# Side-chain substitutions in a nanobody directed at KhpA

This site on the RNA-binding protein KhpA poses a mixed chemical problem: nonpolar side chains on its helices and strands lie among lysines, an arginine and a glutamate. A binder has to cover the greasy surface while accommodating the charges beside it. All structures and binding outcomes here come from computation, not experiment.

Target sequence: MSRYFDTVNFLVENLVEDKSSFHLESNEKGKSIFIKIIVDETNMGKLIGKNGRIITSIRTLISSIAKKENKIVKIEIKKAG

Starting nanobody (VHH): QVQLQESGGGLVQAGGSLRLSCAASGNLFDFFTHGWYRQAPGKEREFVAGIDWDDDTNYADSVKGRFTISRDNAKNTVYLQMNSLKPEDTAVYYCAVSLSYSLEDEGDVDYWGQGTQVTVSS

Folding the sequences together gives this model.
């Protein structure tokens, strides 16, 4: 798995109540890497954070890492089910 | 909860311009992908334009070069500037938002507006 996938996975598993409440899917197209965080509804708020501050911070951090490697990473959230 | 309110629709002559607005309520504006769909009478609803949280934009081929999507985070508002309007642009225009990076798949739309009518006369 990519460094970006592993980093997002680590952050999310420490934000939600337990590891079984989410999973990640990813795919790569050229320079772009798409990471989908699939999470149950009860943990979605923890991942988003107040005023979206948590998800925005995750996206900003990953984008900074990706720029060093000339990659673009898009991180999206989807409700499980 | 996100509530979406469209405005700016109306009647315009071919070759004219209109600017649609979509005001979003709530504290969640900055991390959704925002966009527009349209539905002409007797046709399927189709994607028009989208703008994601990084301000990356995407357009349907039929409107590319004529329509411009933008957003104003301070006002929680998304705009669709429609130039060089044609009769075939006549439709109900719907504001749409998604937690996905793209709105091209209608199934990924999380919230819809109520729609605003745009009519382009020849």
């Amino acid at each position: 798995m990519s460094r970006y996938f592993d980093t997002v996975n680590f952050l999310v598993e420490n934000l939600v109540e337990d590891k079984s409440s989410f999973h990640l899917e990813s795919n790569e197209k050229g320079k772009s890497i798409f990471i989908k965080i699939i999470v149950d509804e009860t943990n979605m708020g923890k991942l988003i954070g107040k005023n979206g501050r948590i998800i925005t911070s995750i996206r900003t951090l990953i984008s900074s890492i990706a720029k060093k490697e000339n990659k673009i990473v898009k991180i999206e959230i989807k409700k499980a089910g | 909860q996100v509530q979406l309110q469209e405005s700016g629709g109306g009647l315009v002559q071919a070759g004219g311009s209109l600017r649609l607005s979509c005001a979003a309520s709530g504290n969640l504006f900055d991390f959704f992908t925002h966009g527009w769909y349209r539905q002409a009478p007797g046709k399927e609803r189709e994607f028009v334009a989208g703008i994601d949280w990084d301000d990356d934009t995407n357009y349907a081929d039929s409107v590319k070069g004529r329509f411009t999507i933008s957003r104003d985070n301070a006002k929680n508002t998304v705009y669709l500037q429609m130039n060089s309007l044609k009769p075939e642009d006549t439709a109900v225009y719907y504001c749409a938002v998604s937690l996905s990076y793209s709105l091209e798949d209608e199934g990924d739309v999380d919230y819809w507006g109520q729609g605003t009518q745009v009519t382009v006369s020849s």

Numbering is sequential along each chain and follows no antibody scheme. Initially, the binder's CDR1 loop meets the target around Ile48, Asn51 and Ile55, CDR2 lies against Arg59, Lys74 and Ile75, and CDR3 follows the strand from Glu76 to Lys78. Each trial makes one substitution in the parent sequence, the best design so far, and only improvements are carried forward.

## 1. Leu99Asp

With Leu99Asp in CDR3, predicted affinity falls. Leucine rests against target Ile77, whereas the aspartate variant cannot be placed reliably. A carboxylate probably pays too much to shed its water beside this nonpolar side chain.

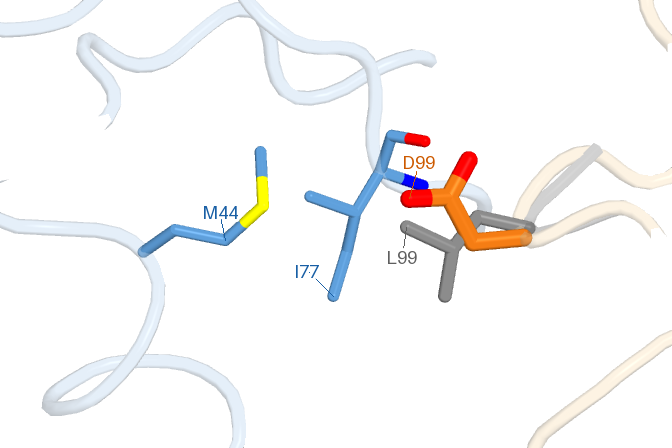
Leu99Asp overlaid on the parent pose, with the old side chain gray, the new one orange, and target Met44 and Ile77 blue. These views use one predicted model apiece and draw its polar contacts as dashes; some don't hold up in repeat predictions, and the text doesn't count them.

## 2. Trp53Asp

Trp53Asp in CDR2 comes out behind in the prediction. The indole lies against target Arg59 and Ile75, and no dependable binding mode emerges without it. Aspartate could in principle pair with arginine, but that apparently cannot replace a broad ring surface.

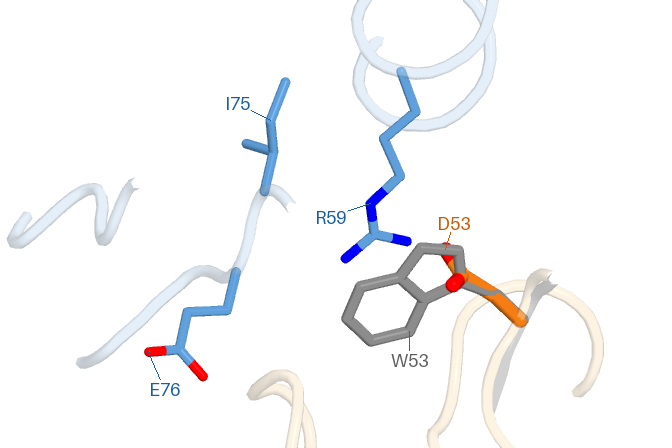
Trp53Asp overlaid on the parent pose, beside target Arg59, Ile75 and Glu76.

## 3. Tyr101Lys

The modelled interaction gets weaker with Tyr101Lys in CDR3. Tyrosine contacts target Phe34 and Glu76 and makes a backbone hydrogen bond to the latter. The lysine variant's placement is uncertain; its charge may sit poorly near target Phe34 and Lys74.

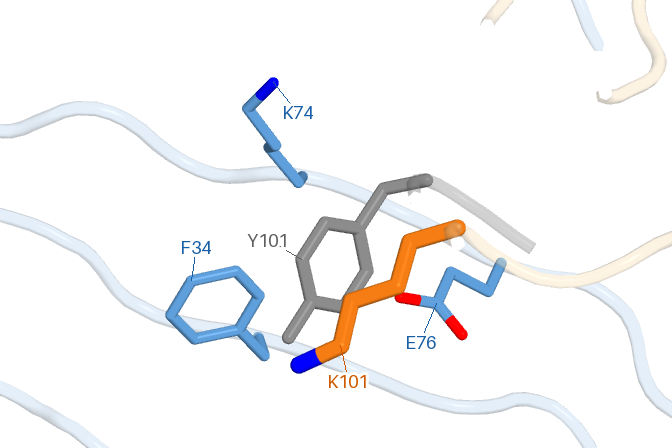
Tyr101Lys with target Phe34, Lys74 and Glu76.

## 4. Tyr101Val

At the same position, Tyr101Val makes the modelled interaction stronger and enters the parent sequence. Valine keeps the tyrosine's contacts, including the backbone hydrogen bond, and also touches target Lys74. Nearby, binder Leu99 gains a backbone-to-backbone hydrogen bond with target Ile77, while binder Ser100 loses its hydrogen bond to Glu76. Valine favors extended conformations, which may help CDR3 align with the target strand.

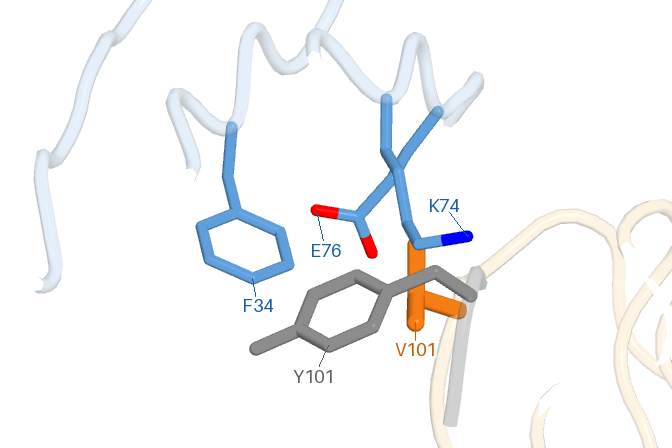
Tyr101Val with target Phe34, Lys74 and Glu76.

## 5. Trp53Gln

Predicted affinity falls sharply with Trp53Gln in CDR2. Tryptophan now spans target Arg59, Ile75 and Glu76, and the glutamine variant finds no convincing orientation. Since neutral and acidic replacements both lose ground, the missing ring is a likelier cause than charge alone.

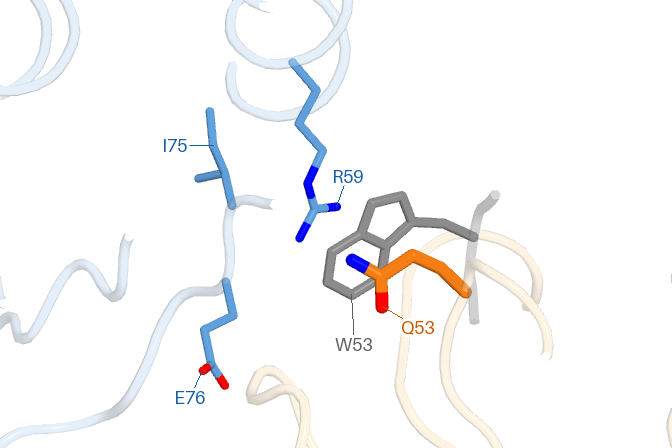
Trp53Gln beside target Arg59, Ile75 and Glu76.

## 6. Asp108Asn

Asp108Asn in CDR3 leaves predicted affinity essentially unchanged and is not kept. The salt bridge to target Lys78 becomes a hydrogen bond, suggesting that a neutral polar partner serves this lysine about equally well.

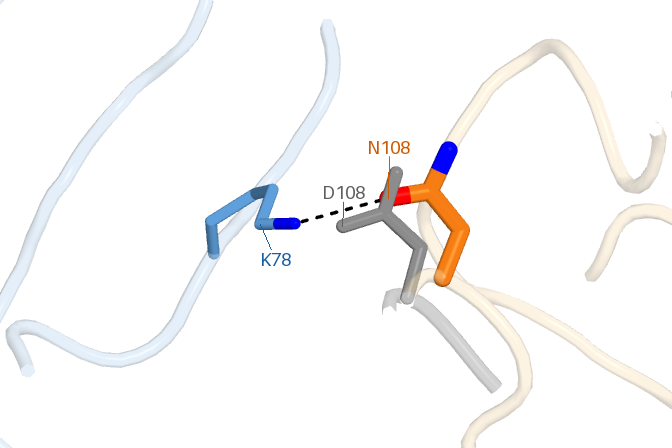
Asp108Asn and target Lys78.

## 7. Ser100Asp

Ser100Asp in CDR3 comes out far behind in the prediction. Serine only grazes target Glu76 and Ile77, yet the aspartate variant has no reliable bound arrangement. Repulsion from Glu76 is a plausible reason.

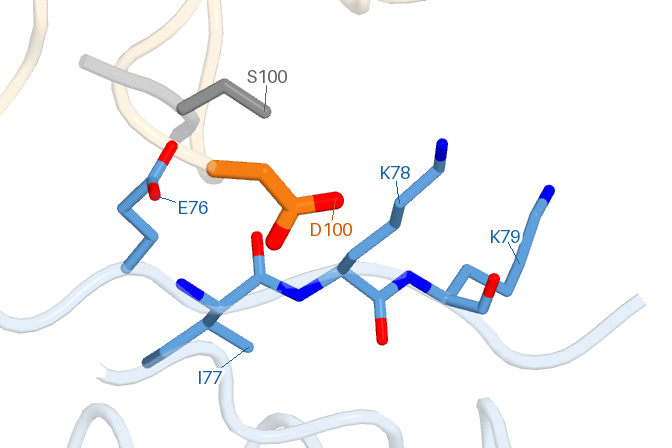
Ser100Asp overlaid on the parent pose, near target Glu76, Ile77 and Lys78.

## 8. Phe31Ile

With Phe31Ile in CDR1, predicted affinity rises sharply, and the substitution is carried forward. Isoleucine retains the packing against target Ile48 and Ile55 and the backbone hydrogen bond to Arg59, but no longer touches Gly52. These contacts alone do not explain so large a gain. The smaller, branched side chain may fit the helical surface better than a flat ring.

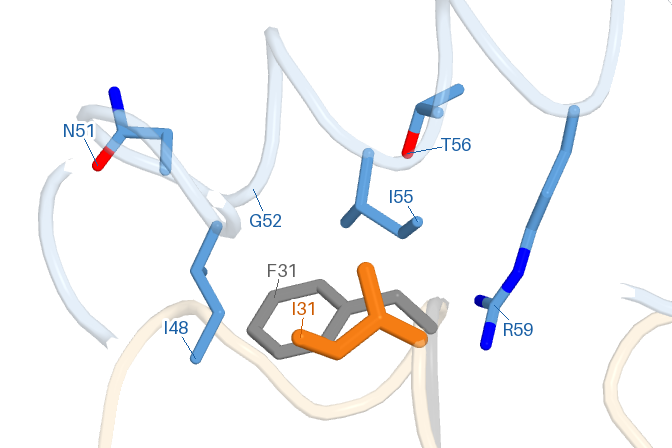
Phe31Ile among target Ile48, Gly52, Ile55 and Arg59.

## 9. Val101Asn

Val101Asn in CDR3 weakens the modelled interaction. Asparagine still touches target Phe34, Lys74 and Glu76, but the backbone hydrogen bond to Glu76 disappears. Its polarity and lower preference for strand geometry may both contribute.

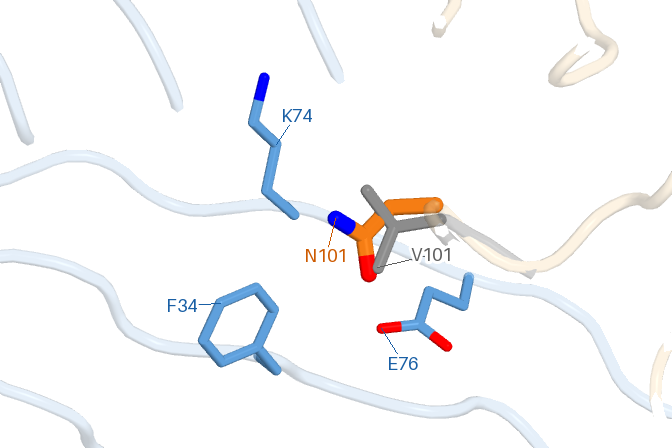
Val101Asn with target Phe34, Lys74 and Glu76.

## 10. Asp52Glu

The modelled interaction gets much weaker with Asp52Glu in CDR2. Aspartate forms a salt bridge with target Lys74, whereas the glutamate variant cannot be positioned with confidence. Charge is conserved, so the extra methylene probably disturbs the geometry of the pairing or of the loop.

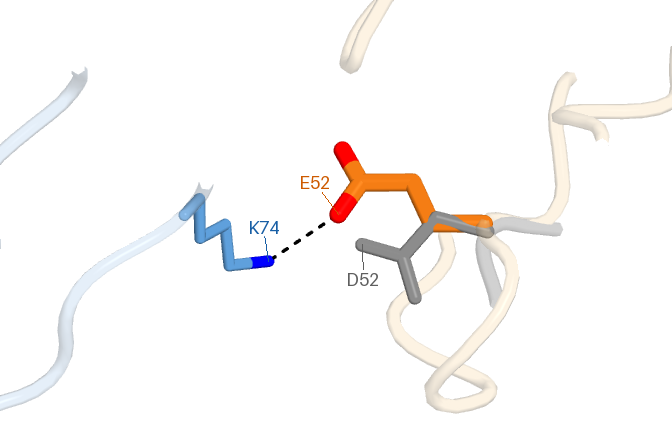
Asp52Glu and target Lys74.

## 11. Ser100His

Predicted affinity falls with Ser100His in CDR3. In place of serine's marginal contact with target Glu76 and Ile77, histidine leans on Lys78, and that lysine's salt bridge to binder Asp108 is lost. The ring may displace a useful polar contact without repaying it.

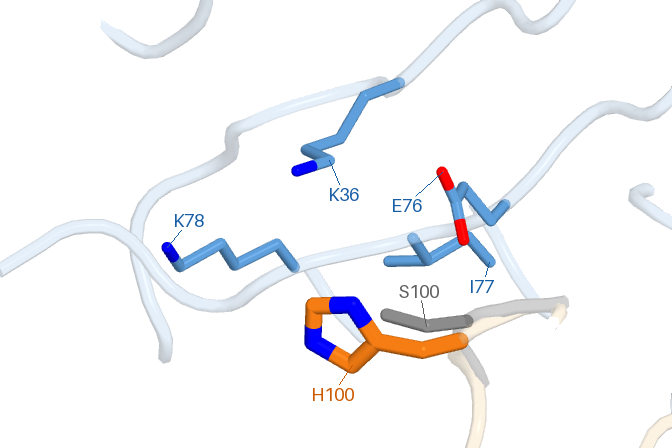
Ser100His near target Lys36, Glu76, Ile77 and Lys78.

## 12. Leu28His

Leu28His in CDR1 comes out behind in the prediction. Histidine keeps leucine's contact with target Asn51, reaches Ile48 and hydrogen-bonds to the Gly52 backbone. However, binder Asn27 loses both its packing and its hydrogen bond with Asn51, which may outweigh the additions.

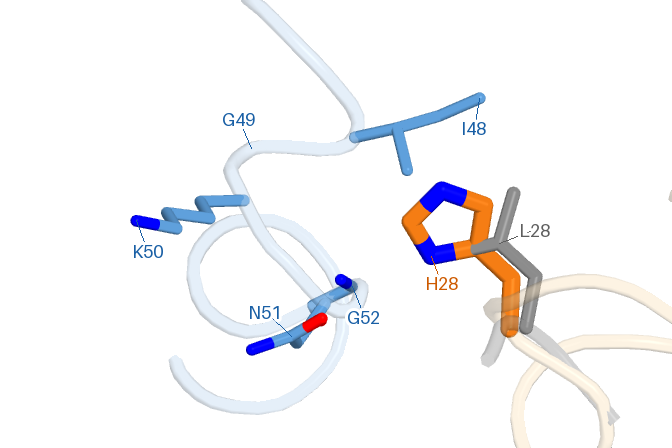
Leu28His beside target Ile48, Asn51 and Gly52.

## 13. Ser102Tyr

Ser102Tyr in CDR3 finishes about level in the prediction, so serine stays. Serine only brushes target Glu76, while tyrosine settles against Phe34. This added aromatic contact seems to bring little net benefit.

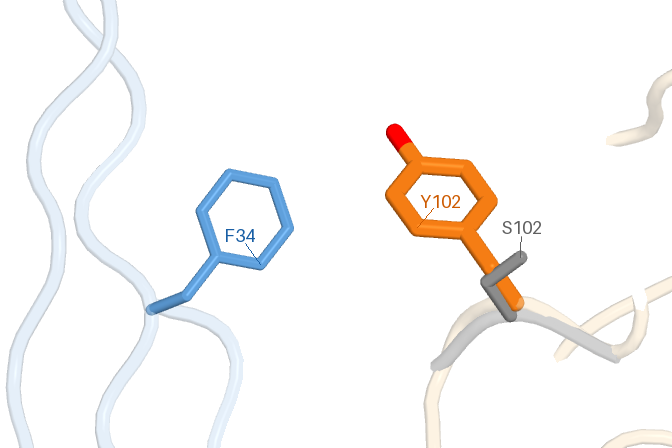
Ser102Tyr and target Phe34.

## 14. Ser102Arg

With Ser102Arg at the same position, the modelled interaction gets weaker. Serine's faint contact with target Glu76 gives way to no persistent contact at all. That hardly explains the decline, although extra positive charge may be unwelcome near a lysine-rich surface.

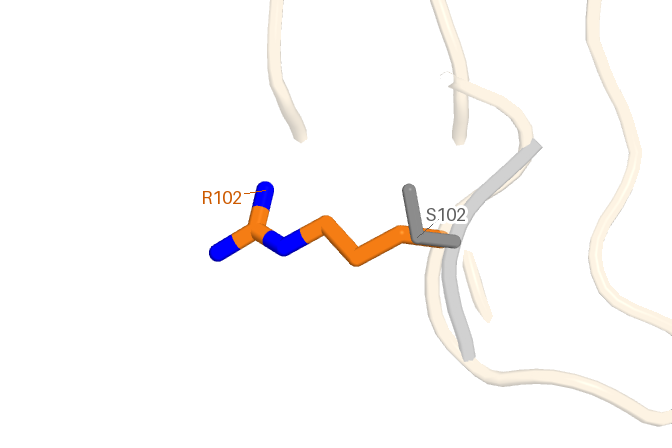
Ser102Arg, with no target residue close enough to be drawn.

## 15. Leu28Lys

Leu28Lys in CDR1 lowers predicted affinity. Lysine preserves the contact with target Asn51 and adds Ile48, so the contacts offer no clear cause. Together with the histidine result, this suggests a preference for a nonpolar side chain here.

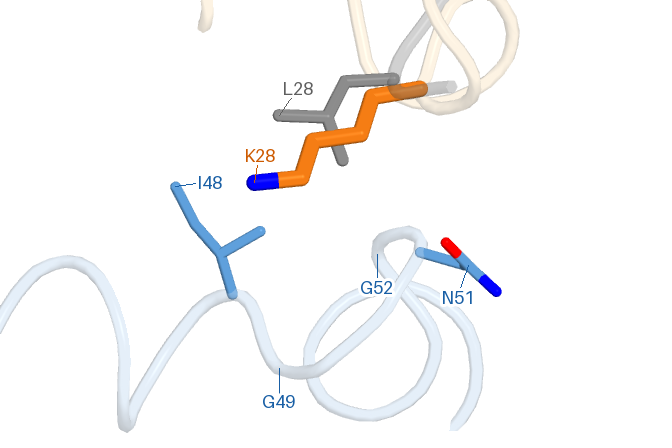
Leu28Lys beside target Ile48, Asn51 and Gly52.

## 16. Asp30Ser

Predicted affinity holds roughly steady with Asp30Ser in CDR1, and the parent sequence stands. Neither residue engages the target consistently, as fits a position outside the interface.

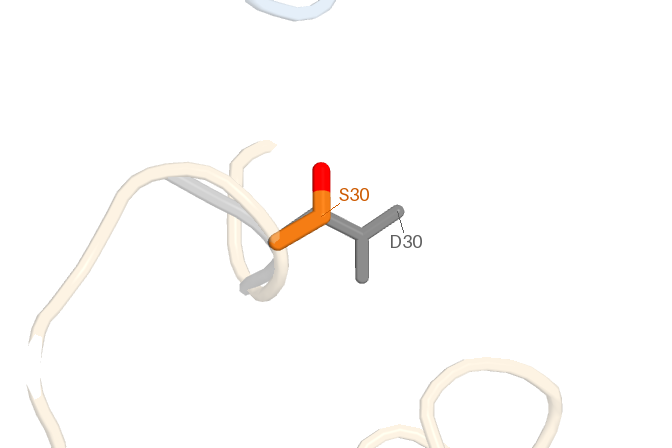
Asp30Ser, with no target residue near enough to be shown.

## 17. Ser100Leu

Ser100Leu in CDR3 comes out ahead in the prediction and is retained. Where serine scarcely reaches target Glu76 and Ile77, leucine packs against Lys36 and Glu76. It probably covers the hydrocarbon portions of those charged side chains, without aspartate's charge or the salt-bridge loss seen with histidine.

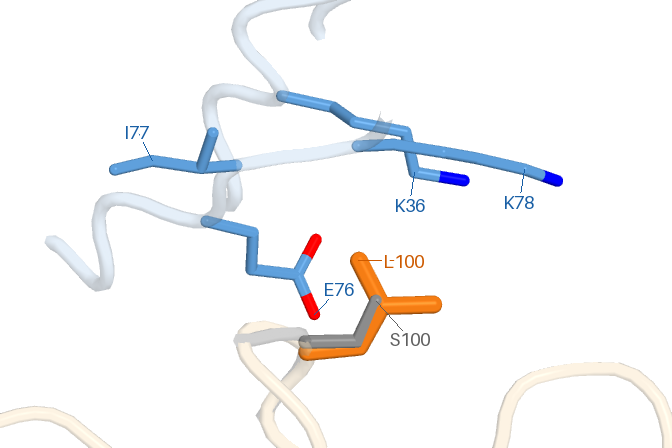
Ser100Leu near target Lys36, Glu76, Ile77 and Lys78.

## The resulting design and the site's preferences

The best design is Phe31Ile/Ser100Leu/Tyr101Val, which has a confidently modelled interface and comes out far ahead of the starting nanobody in the prediction.

Final sequence: QVQLQESGGGLVQAGGSLRLSCAASGNLFDIFTHGWYRQAPGKEREFVAGIDWDDDTNYADSVKGRFTISRDNAKNTVYLQMNSLKPEDTAVYYCAVSLLVSLEDEGDVDYWGQGTQVTVSS

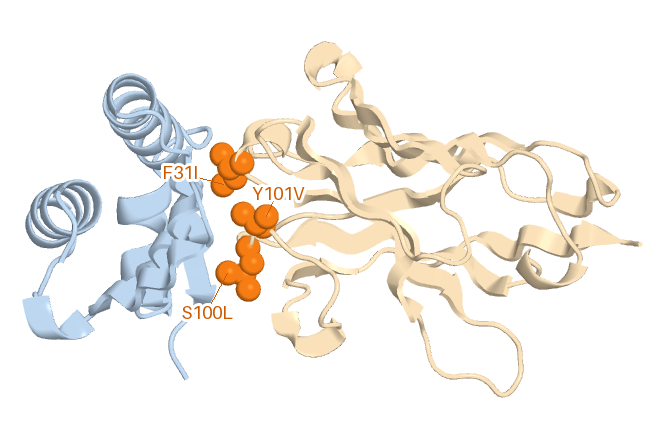
The whole final complex, with KhpA pale blue, the nanobody pale orange and the Phe31Ile/Ser100Leu/Tyr101Val side chains as orange spheres.

The predictions favor branched aliphatic side chains in two places. In CDR1, Ile31 covers target Ile48 and Ile55. In CDR3, Leu99, Leu100 and Val101 lie across the target strands, with backbone hydrogen bonds to Glu76 and Ile77.

In CDR2, they favor keeping the large Trp53 ring against target Arg59 and Ile75, and the short acid Asp52 at Lys74. Binder Asp54 and Asp56 also pair with that lysine, though their contributions are untested. Binder Asn27 and a nonpolar Leu28 hold target Asn51, while either aspartate or asparagine at binder position 108 suits target Lys78. Binder position 30 tolerates serine and position 102 tolerates tyrosine, without gain.

The predictions disfavor aspartate at binder positions 99 and 100, histidine at 28 and 100, lysine at 28 and 101, asparagine at 101, arginine at 102, smaller polar residues at 53 and a longer acid at 52. Additional contacts do not by themselves raise predicted affinity, especially when a neighboring residue loses its own.